# Fitting a nanobody to bacterial acylphosphatase

This site on bacterial acylphosphatase puts two kinds of chemistry side by side. A loop offers greasy isoleucine, tryptophan and proline, while nearby helices present charged glutamates and arginines. A binder has to cover the first surface without stripping water from the second and leaving its charges unpartnered.

Each nanobody variant below is built on the best design so far and compared with it. All structures and binding outcomes here are computed, not measured.

Target sequence: MRRRARISFSSTAARIWPVIRRRVVVQGQVQGVFFRDSVRRMAQQRGVKGWVANRPDAAVEAVFEGEPEAVERLVDFCREGPRGARVDSVDVTDEEPENLTGFDVR

Starting nanobody: QLQLVESGGGLVQAGGSMRLSCAASGSVSTLVNGWHRQAPGKQRELVAAIFETLLFYDDSVKGRFTISRDNTKNTVYLQMNSLKVEDTAVYYCARGQLVGDKLKDYWGQGTQVTVSS

Here is the predicted structure of the unmutated complex.
Amino acid sequence: MRRRARISFSSTAARIWPVIRRRVVVQGQVQGVFFRDSVRRMAQQRGVKGWVANRPDAAVEAVFEGEPEAVERLVDFCREGPRGARVDSVDVTDEEPENLTGFDVR
Amino acid sequence: QLQLVESGGGLVQAGGSMRLSCAASGSVSTLVNGWHRQAPGKQRELVAAIFETLLFYDDSVKGRFTISRDNTKNTVYLQMNSLKVEDTAVYYCARGQLVGDKLKDYWGQGTQVTVSS
């Protein structure tokens, strides 16, 4: 029985889109509602690198590095927030990538 | 089903200009658009991409190539000026589209660009 080999012109490991970096500052009732853990889990699921932190002024701040589509999903999540959160505003800033390798909760 | 159709390729003299077009049929919910090229014996490389207001260009084409889009025509363009023999390649358009919760990449069939000296 003869098998036909499939020839692929590209590796499935090759990146086809540029890495971007976005900083997000979320205002509202956003601390103490598992915001940071929810962001970390979604970032890990989508291969997004960066960090998330509670700020002293009660905001949540995050940095996302990854492919544009994955980063946009994280930013969209921040606009909605997890259960128990009230998101009043989200400021988004584009930054130069730093080639981060993990996702930290700070 | 999204299908991408490139047009505008062909033969051009070095120093000349050419505009590639990539028209899409079907869904228009597109997050990122780009152009790749593959020269004989080389790996395919990203040439240019557009995501919202962010633009990316490979260093070899900066200042010579311009990516743009016309959302009313669901079409993405690559304007190529000051062409060099090294720009000879098959050019592919690509789109990243959200389908449900997953990103799906769509590719055109490719169009040949040949730059003669």

Numbering runs sequentially along each chain, not by an antibody scheme. All changes are in the nanobody, whose binding loops are CDR1, CDR2 and CDR3.

## Leu98Asn

Leu98 in CDR3 only grazes the target's Glu69 and Arg73. What happens with asparagine in its place?

Result: Predicted binding is stronger, and the change is kept. Asn98 rests against both residues and hydrogen-bonds to Glu69's side chain and backbone. The pose shifts: the binder's Val32 and Gly100 gain backbone hydrogen bonds to target Glu69 and Arg73, respectively, and Val32 reaches target Pro68, while binder Leu31 slips away from Glu69. An amide probably suits this charged patch better than a hydrocarbon does.

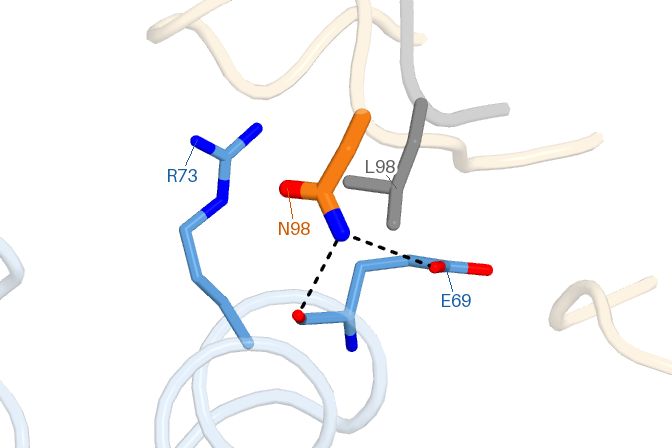
Leu98Asn near target Glu69 and Arg73, with the old binder laid onto the new pose (old side chain gray, new one orange, target residues blue). Here and below, any dashes link polar atoms that lie close in one sampled model; a bond that most other predictions lack is treated as absent in the text.

## Gly34Ile and Gly96Leu

Gly34 in CDR1 and Gly96 in CDR3 both skim target Trp17, and Gly96 also brushes target Glu69. How do isoleucine and leucine compare?

Result: Predicted binding is far weaker, and no reliable pose emerges. The added bulk may crowd Trp17, though the pair does not reveal each change's share.

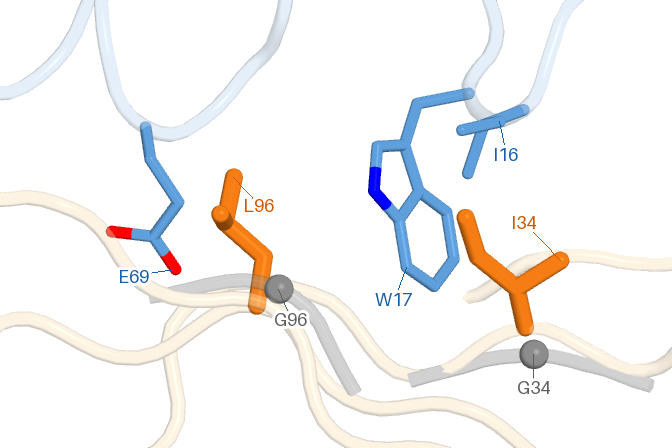
Gly34Ile and Gly96Leu laid onto the earlier pose, with target Ile16, Trp17 and Glu69.

## Val32Asp and Asp105Ala

Val32 in CDR1 lies against target Trp17, Pro68 and Glu69. Asp105 in CDR3 touches target Ile16 and hydrogen-bonds to Trp17. What if they become aspartate and alanine?

Result: The variant cannot be placed with confidence, and its predicted binding is much weaker. Putting charge against nonpolar rings could be costly, as could removing Trp17's hydrogen-bond partner.

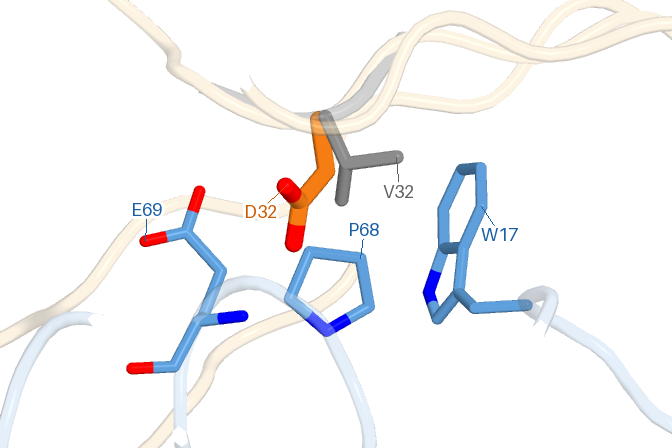
Val32Asp laid onto the earlier pose, with target Trp17, Pro68 and Glu69.

## Leu31Gly and Leu55Met

Leu31 in CDR1 now hardly reaches target Glu69, and Leu55 in CDR2 has no consistent contact with the target. What do glycine and methionine do here?

Result: Together they give stronger predicted binding, and both carry forward. Neither gains a contact, although a backbone hydrogen bond to Glu69 passes from the binder's Val32 to its Asn98. The benefit may be indirect and cannot be assigned to either change alone.

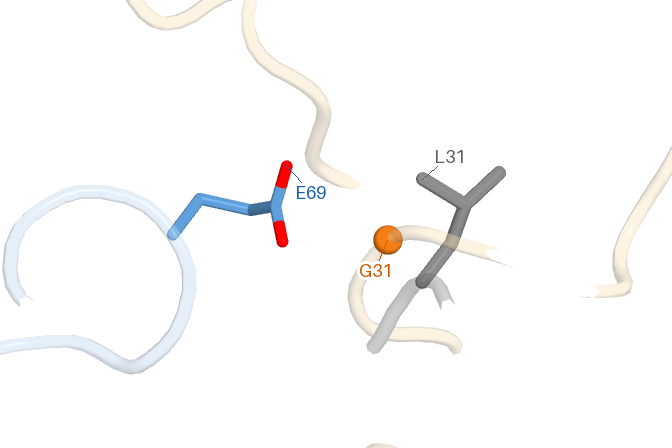
Leu31Gly beside target Glu69.

## Val32Ile and Asn98Gly

Val32 sits against target Trp17 and Pro68, while Asn98 now hydrogen-bonds to target Arg46 and Glu69. How does the design fare with isoleucine and glycine, respectively?

Result: Predicted binding is weaker. Ile32 adds contact with target Pro18, but Gly98 keeps only a backbone hydrogen bond to Glu69. Losing the amide is a plausible cause, though the larger residue at 32 may contribute.

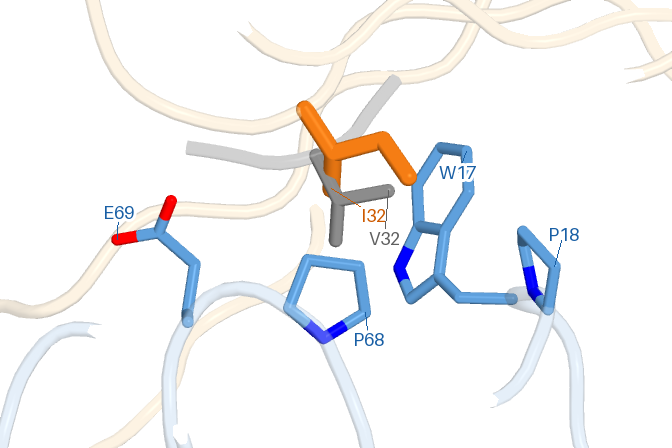
Val32Ile among target Trp17, Pro18, Pro68 and Glu69.

## Phe51Ile

Phe51 in CDR2 spans target Ile20 on a strand and Pro68 and Glu72 on a helix. What follows from swapping its ring for isoleucine?

Result: The swap leaves predicted binding weaker. In a shifted pose, Ile51 touches only Pro68. It seems too short to bridge strand and helix.

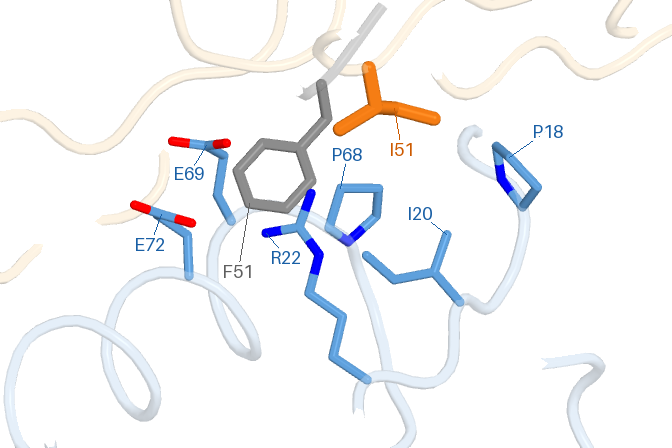
Phe51Ile with target Ile20, Pro68, Glu72 and their neighbors.

## Phe51Glu and Leu103Tyr

Phe51 contacts target Ile20, Pro68 and Glu72, and Leu103 in CDR3 leans on target Glu69. What happens with glutamate at 51 and tyrosine at 103?

Result: Predicted binding is far weaker, with no dependable pose to inspect. Glu51 might repel Glu72, and tyrosine might be too bulky, but this variant cannot separate those possibilities.

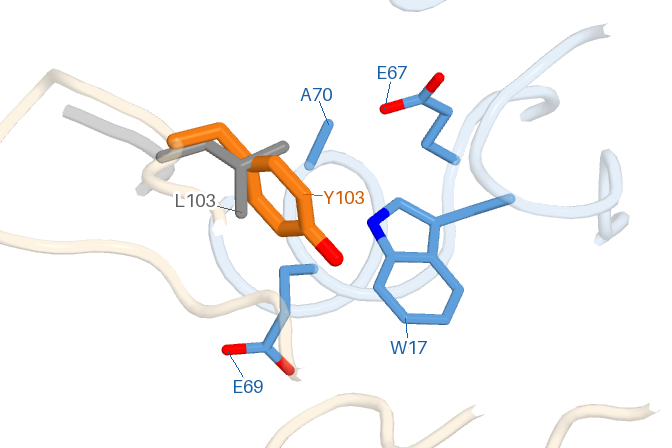
Leu103Tyr laid onto the earlier pose, with target Trp17, Glu67, Glu69 and Ala70.

## Asp105Asn

Asp105 touches target Ile16 and hydrogen-bonds to target Trp17. How does asparagine, similar in shape but neutral, compare?

Result: Predicted binding is stronger, making this the best design so far. The pose shifts, yet Asn105 makes the same contacts, so they do not explain the gain. One possibility is that a neutral amide is easier to pull out of water beside this greasy loop.

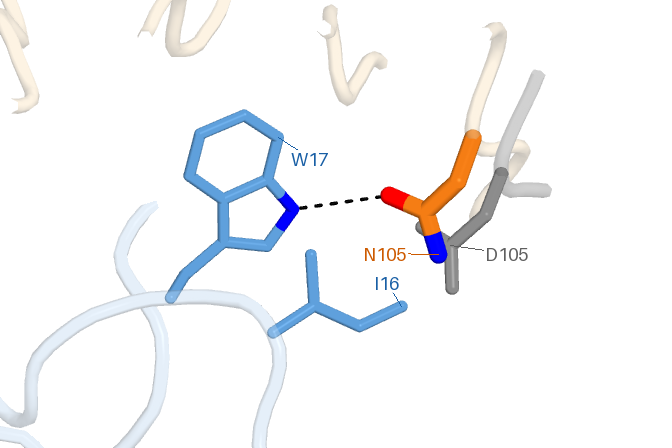
Asp105Asn beside target Ile16 and Trp17.

## Val32Leu

Val32 nestles against target Trp17 and Pro68. What is the effect of leucine, one carbon larger?

Result: Much weaker predicted binding follows. Leu32 keeps both contacts and adds target Glu69, but the pose moves and the binder's Asn98 loses its backbone-mediated hydrogen bonds with Glu69. The longer side chain may push that polar pairing out of alignment.

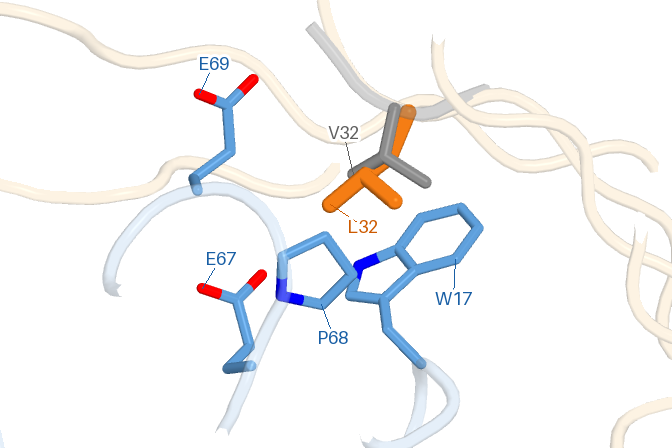
Val32Leu among target Trp17, Glu67, Pro68 and Glu69.

## Phe51Val

The ring of Phe51 covers target Ile20, Pro68 and Glu72. How does a compact valine perform?

Result: With valine, predicted binding is weaker. The pose shifts and only the Pro68 contact remains at this position, as with isoleucine. Being nonpolar is apparently not enough.

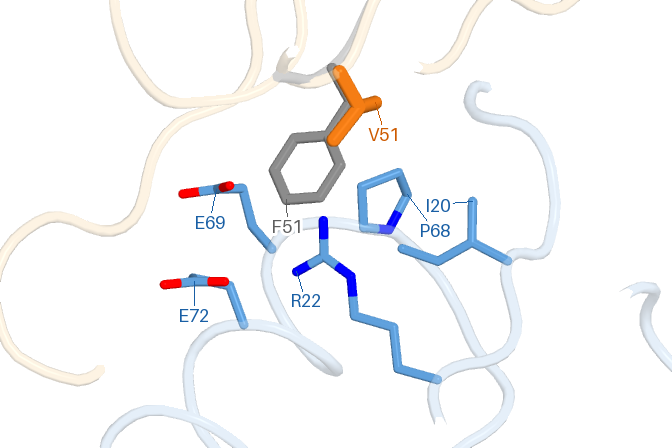
Phe51Val with target Ile20, Arg22, Pro68, Glu69 and Glu72.

## Gly34Phe

Gly34 makes only glancing contact with target Trp17. What if it becomes an aromatic phenylalanine?

Result: Predicted binding is far weaker, and the complex has no trustworthy pose. This single change suggests that glycine leaves room that Trp17 needs.

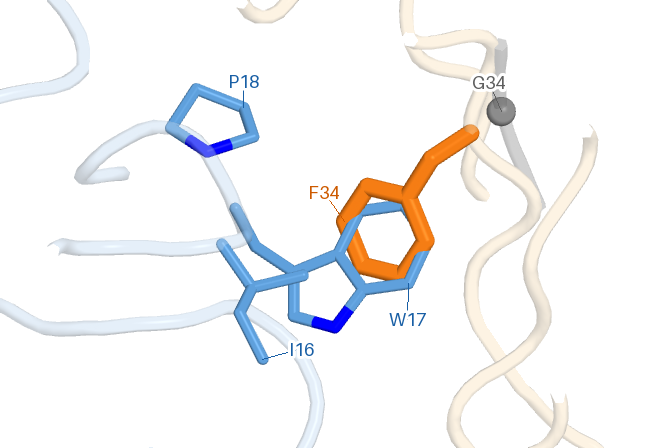
Gly34Phe laid onto the earlier pose, with target Ile16, Trp17 and Pro18.

## Asp101Glu

Asp101 in CDR3 forms a salt bridge with target Arg73 and a backbone hydrogen bond to target Arg46. What does the longer glutamate do?

Result: Predicted binding is essentially unchanged, so Asp101 stays. In a shifted pose, Glu101 forms salt bridges with both arginines but gives up the backbone bond. The trade may simply be even.

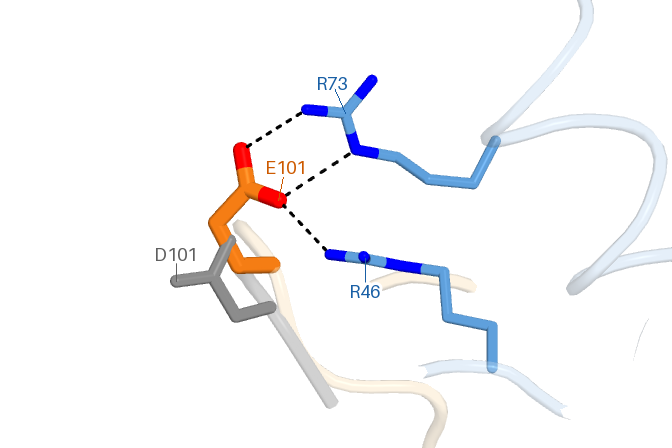
Asp101Glu with target Arg46 and Arg73.

## Phe56Leu

Phe56 in CDR2 rests on target Pro18. How does leucine fare there?

Result: This variant's predicted binding is weaker. The pose shifts, but Leu56 still touches Pro18, so the contacts offer little explanation. Aromatic faces often pair well with proline rings, which may favor phenylalanine.

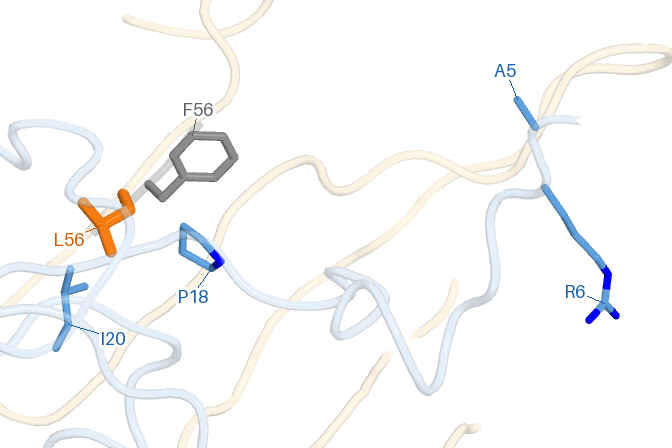
Phe56Leu with target Ala5, Arg6, Pro18 and Ile20.

## Asn105Phe

Asn105 lies against target Ile16 and hydrogen-bonds to target Trp17. What comes of offering these nonpolar residues a phenylalanine?

Result: Predicted binding becomes much weaker, and the pose is uncertain. The ring cannot replace the amide's hydrogen bond and may be too large for the space.

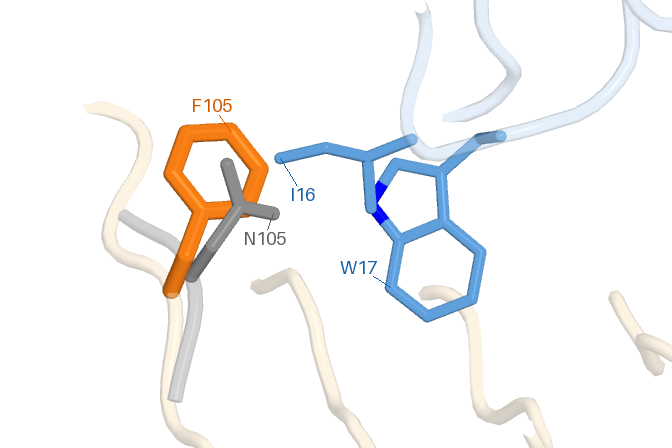
Asn105Phe laid onto the earlier pose, with target Ile16 and Trp17.

## Phe51Met

Phe51 reaches target Ile20, Pro68 and Glu72. What happens with methionine, which is long, nonpolar and flexible?

Result: Predicted binding is far weaker. Met51 touches the same residues in a shifted pose, so contacts alone do not account for the drop. Taken with the other variants at 51, this suggests that the flat, rigid ring matters beyond its reach.

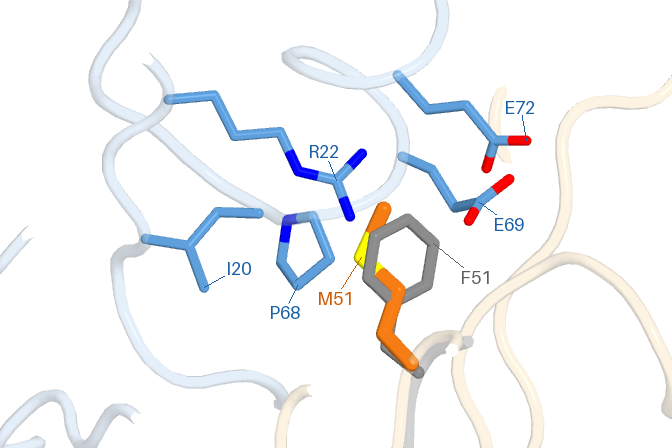
Phe51Met with target Ile20, Arg22, Pro68, Glu69 and Glu72.

## Gly96Asn

Gly96 lightly brushes target Trp17 and Glu69. How does the design respond to asparagine here?

Result: Predicted binding comes out weaker. Asn96 settles against Trp17, and binder Phe56 reaches target Ile20. However, binder Asn98 loses its backbone-mediated hydrogen bonds with Glu69, and binder Asn105 loses contact with target Ile16. A side chain at 96 probably disturbs how CDR3 sits.

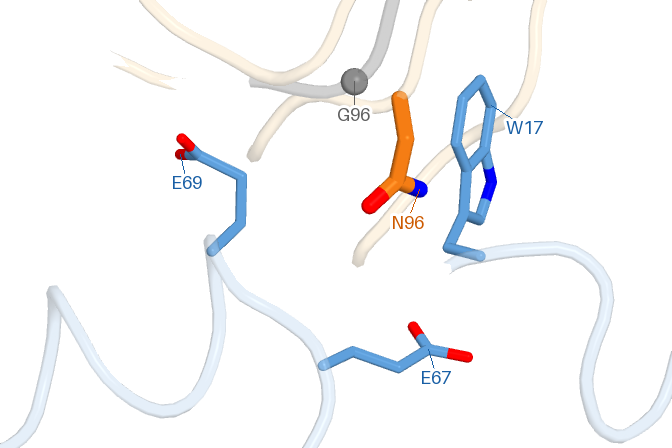
Gly96Asn with target Trp17, Glu67 and Glu69.

## The overall best design

The best design carries Leu31Gly, Leu55Met, Leu98Asn and Asp105Asn. Its predicted binding is far stronger than the starting nanobody's, though confidence in the modelled interface is only moderate.

Final nanobody: QLQLVESGGGLVQAGGSMRLSCAASGSVSTGVNGWHRQAPGKQRELVAAIFETLMFYDDSVKGRFTISRDNTKNTVYLQMNSLKVEDTAVYYCARGQNVGDKLKNYWGQGTQVTVSS

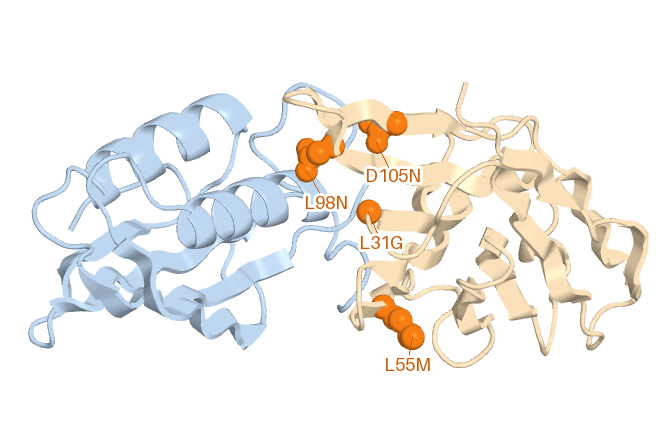
The final complex, with the target pale blue, the binder pale orange and side chains that differ from the start as orange spheres.

## What this target wants from a binder

Around target Ile16, Trp17 and Pro18, the predictions favor a close fit with room for the tryptophan. In the binder, that means a compact valine at 32, glycines at 34 and 96, an aromatic ring at 56 and a neutral hydrogen-bonding amide at 105. The binder's His36, Leu46, Ala49, Ala94 and Trp107 also line this loop, but no variant tests them.

Across target Ile20, Pro68 and Glu72, the predictions prefer phenylalanine at binder position 51 to every replacement tried. At target Arg46, Glu69 and Arg73, they favor polar partners: asparagine at binder position 98, with aspartate or glutamate serving about equally at 101.

The predictions argue against filling the glycine positions, replacing the rings at 51 and 56 with non-aromatic chains, and placing leucine at 32 or a bulky ring at 105. Negative charge at 32 or 51 also looks unfavorable, although it appears only in paired changes. An added contact is no guarantee of stronger predicted binding, especially when it costs hydrogen bonds to target Glu69.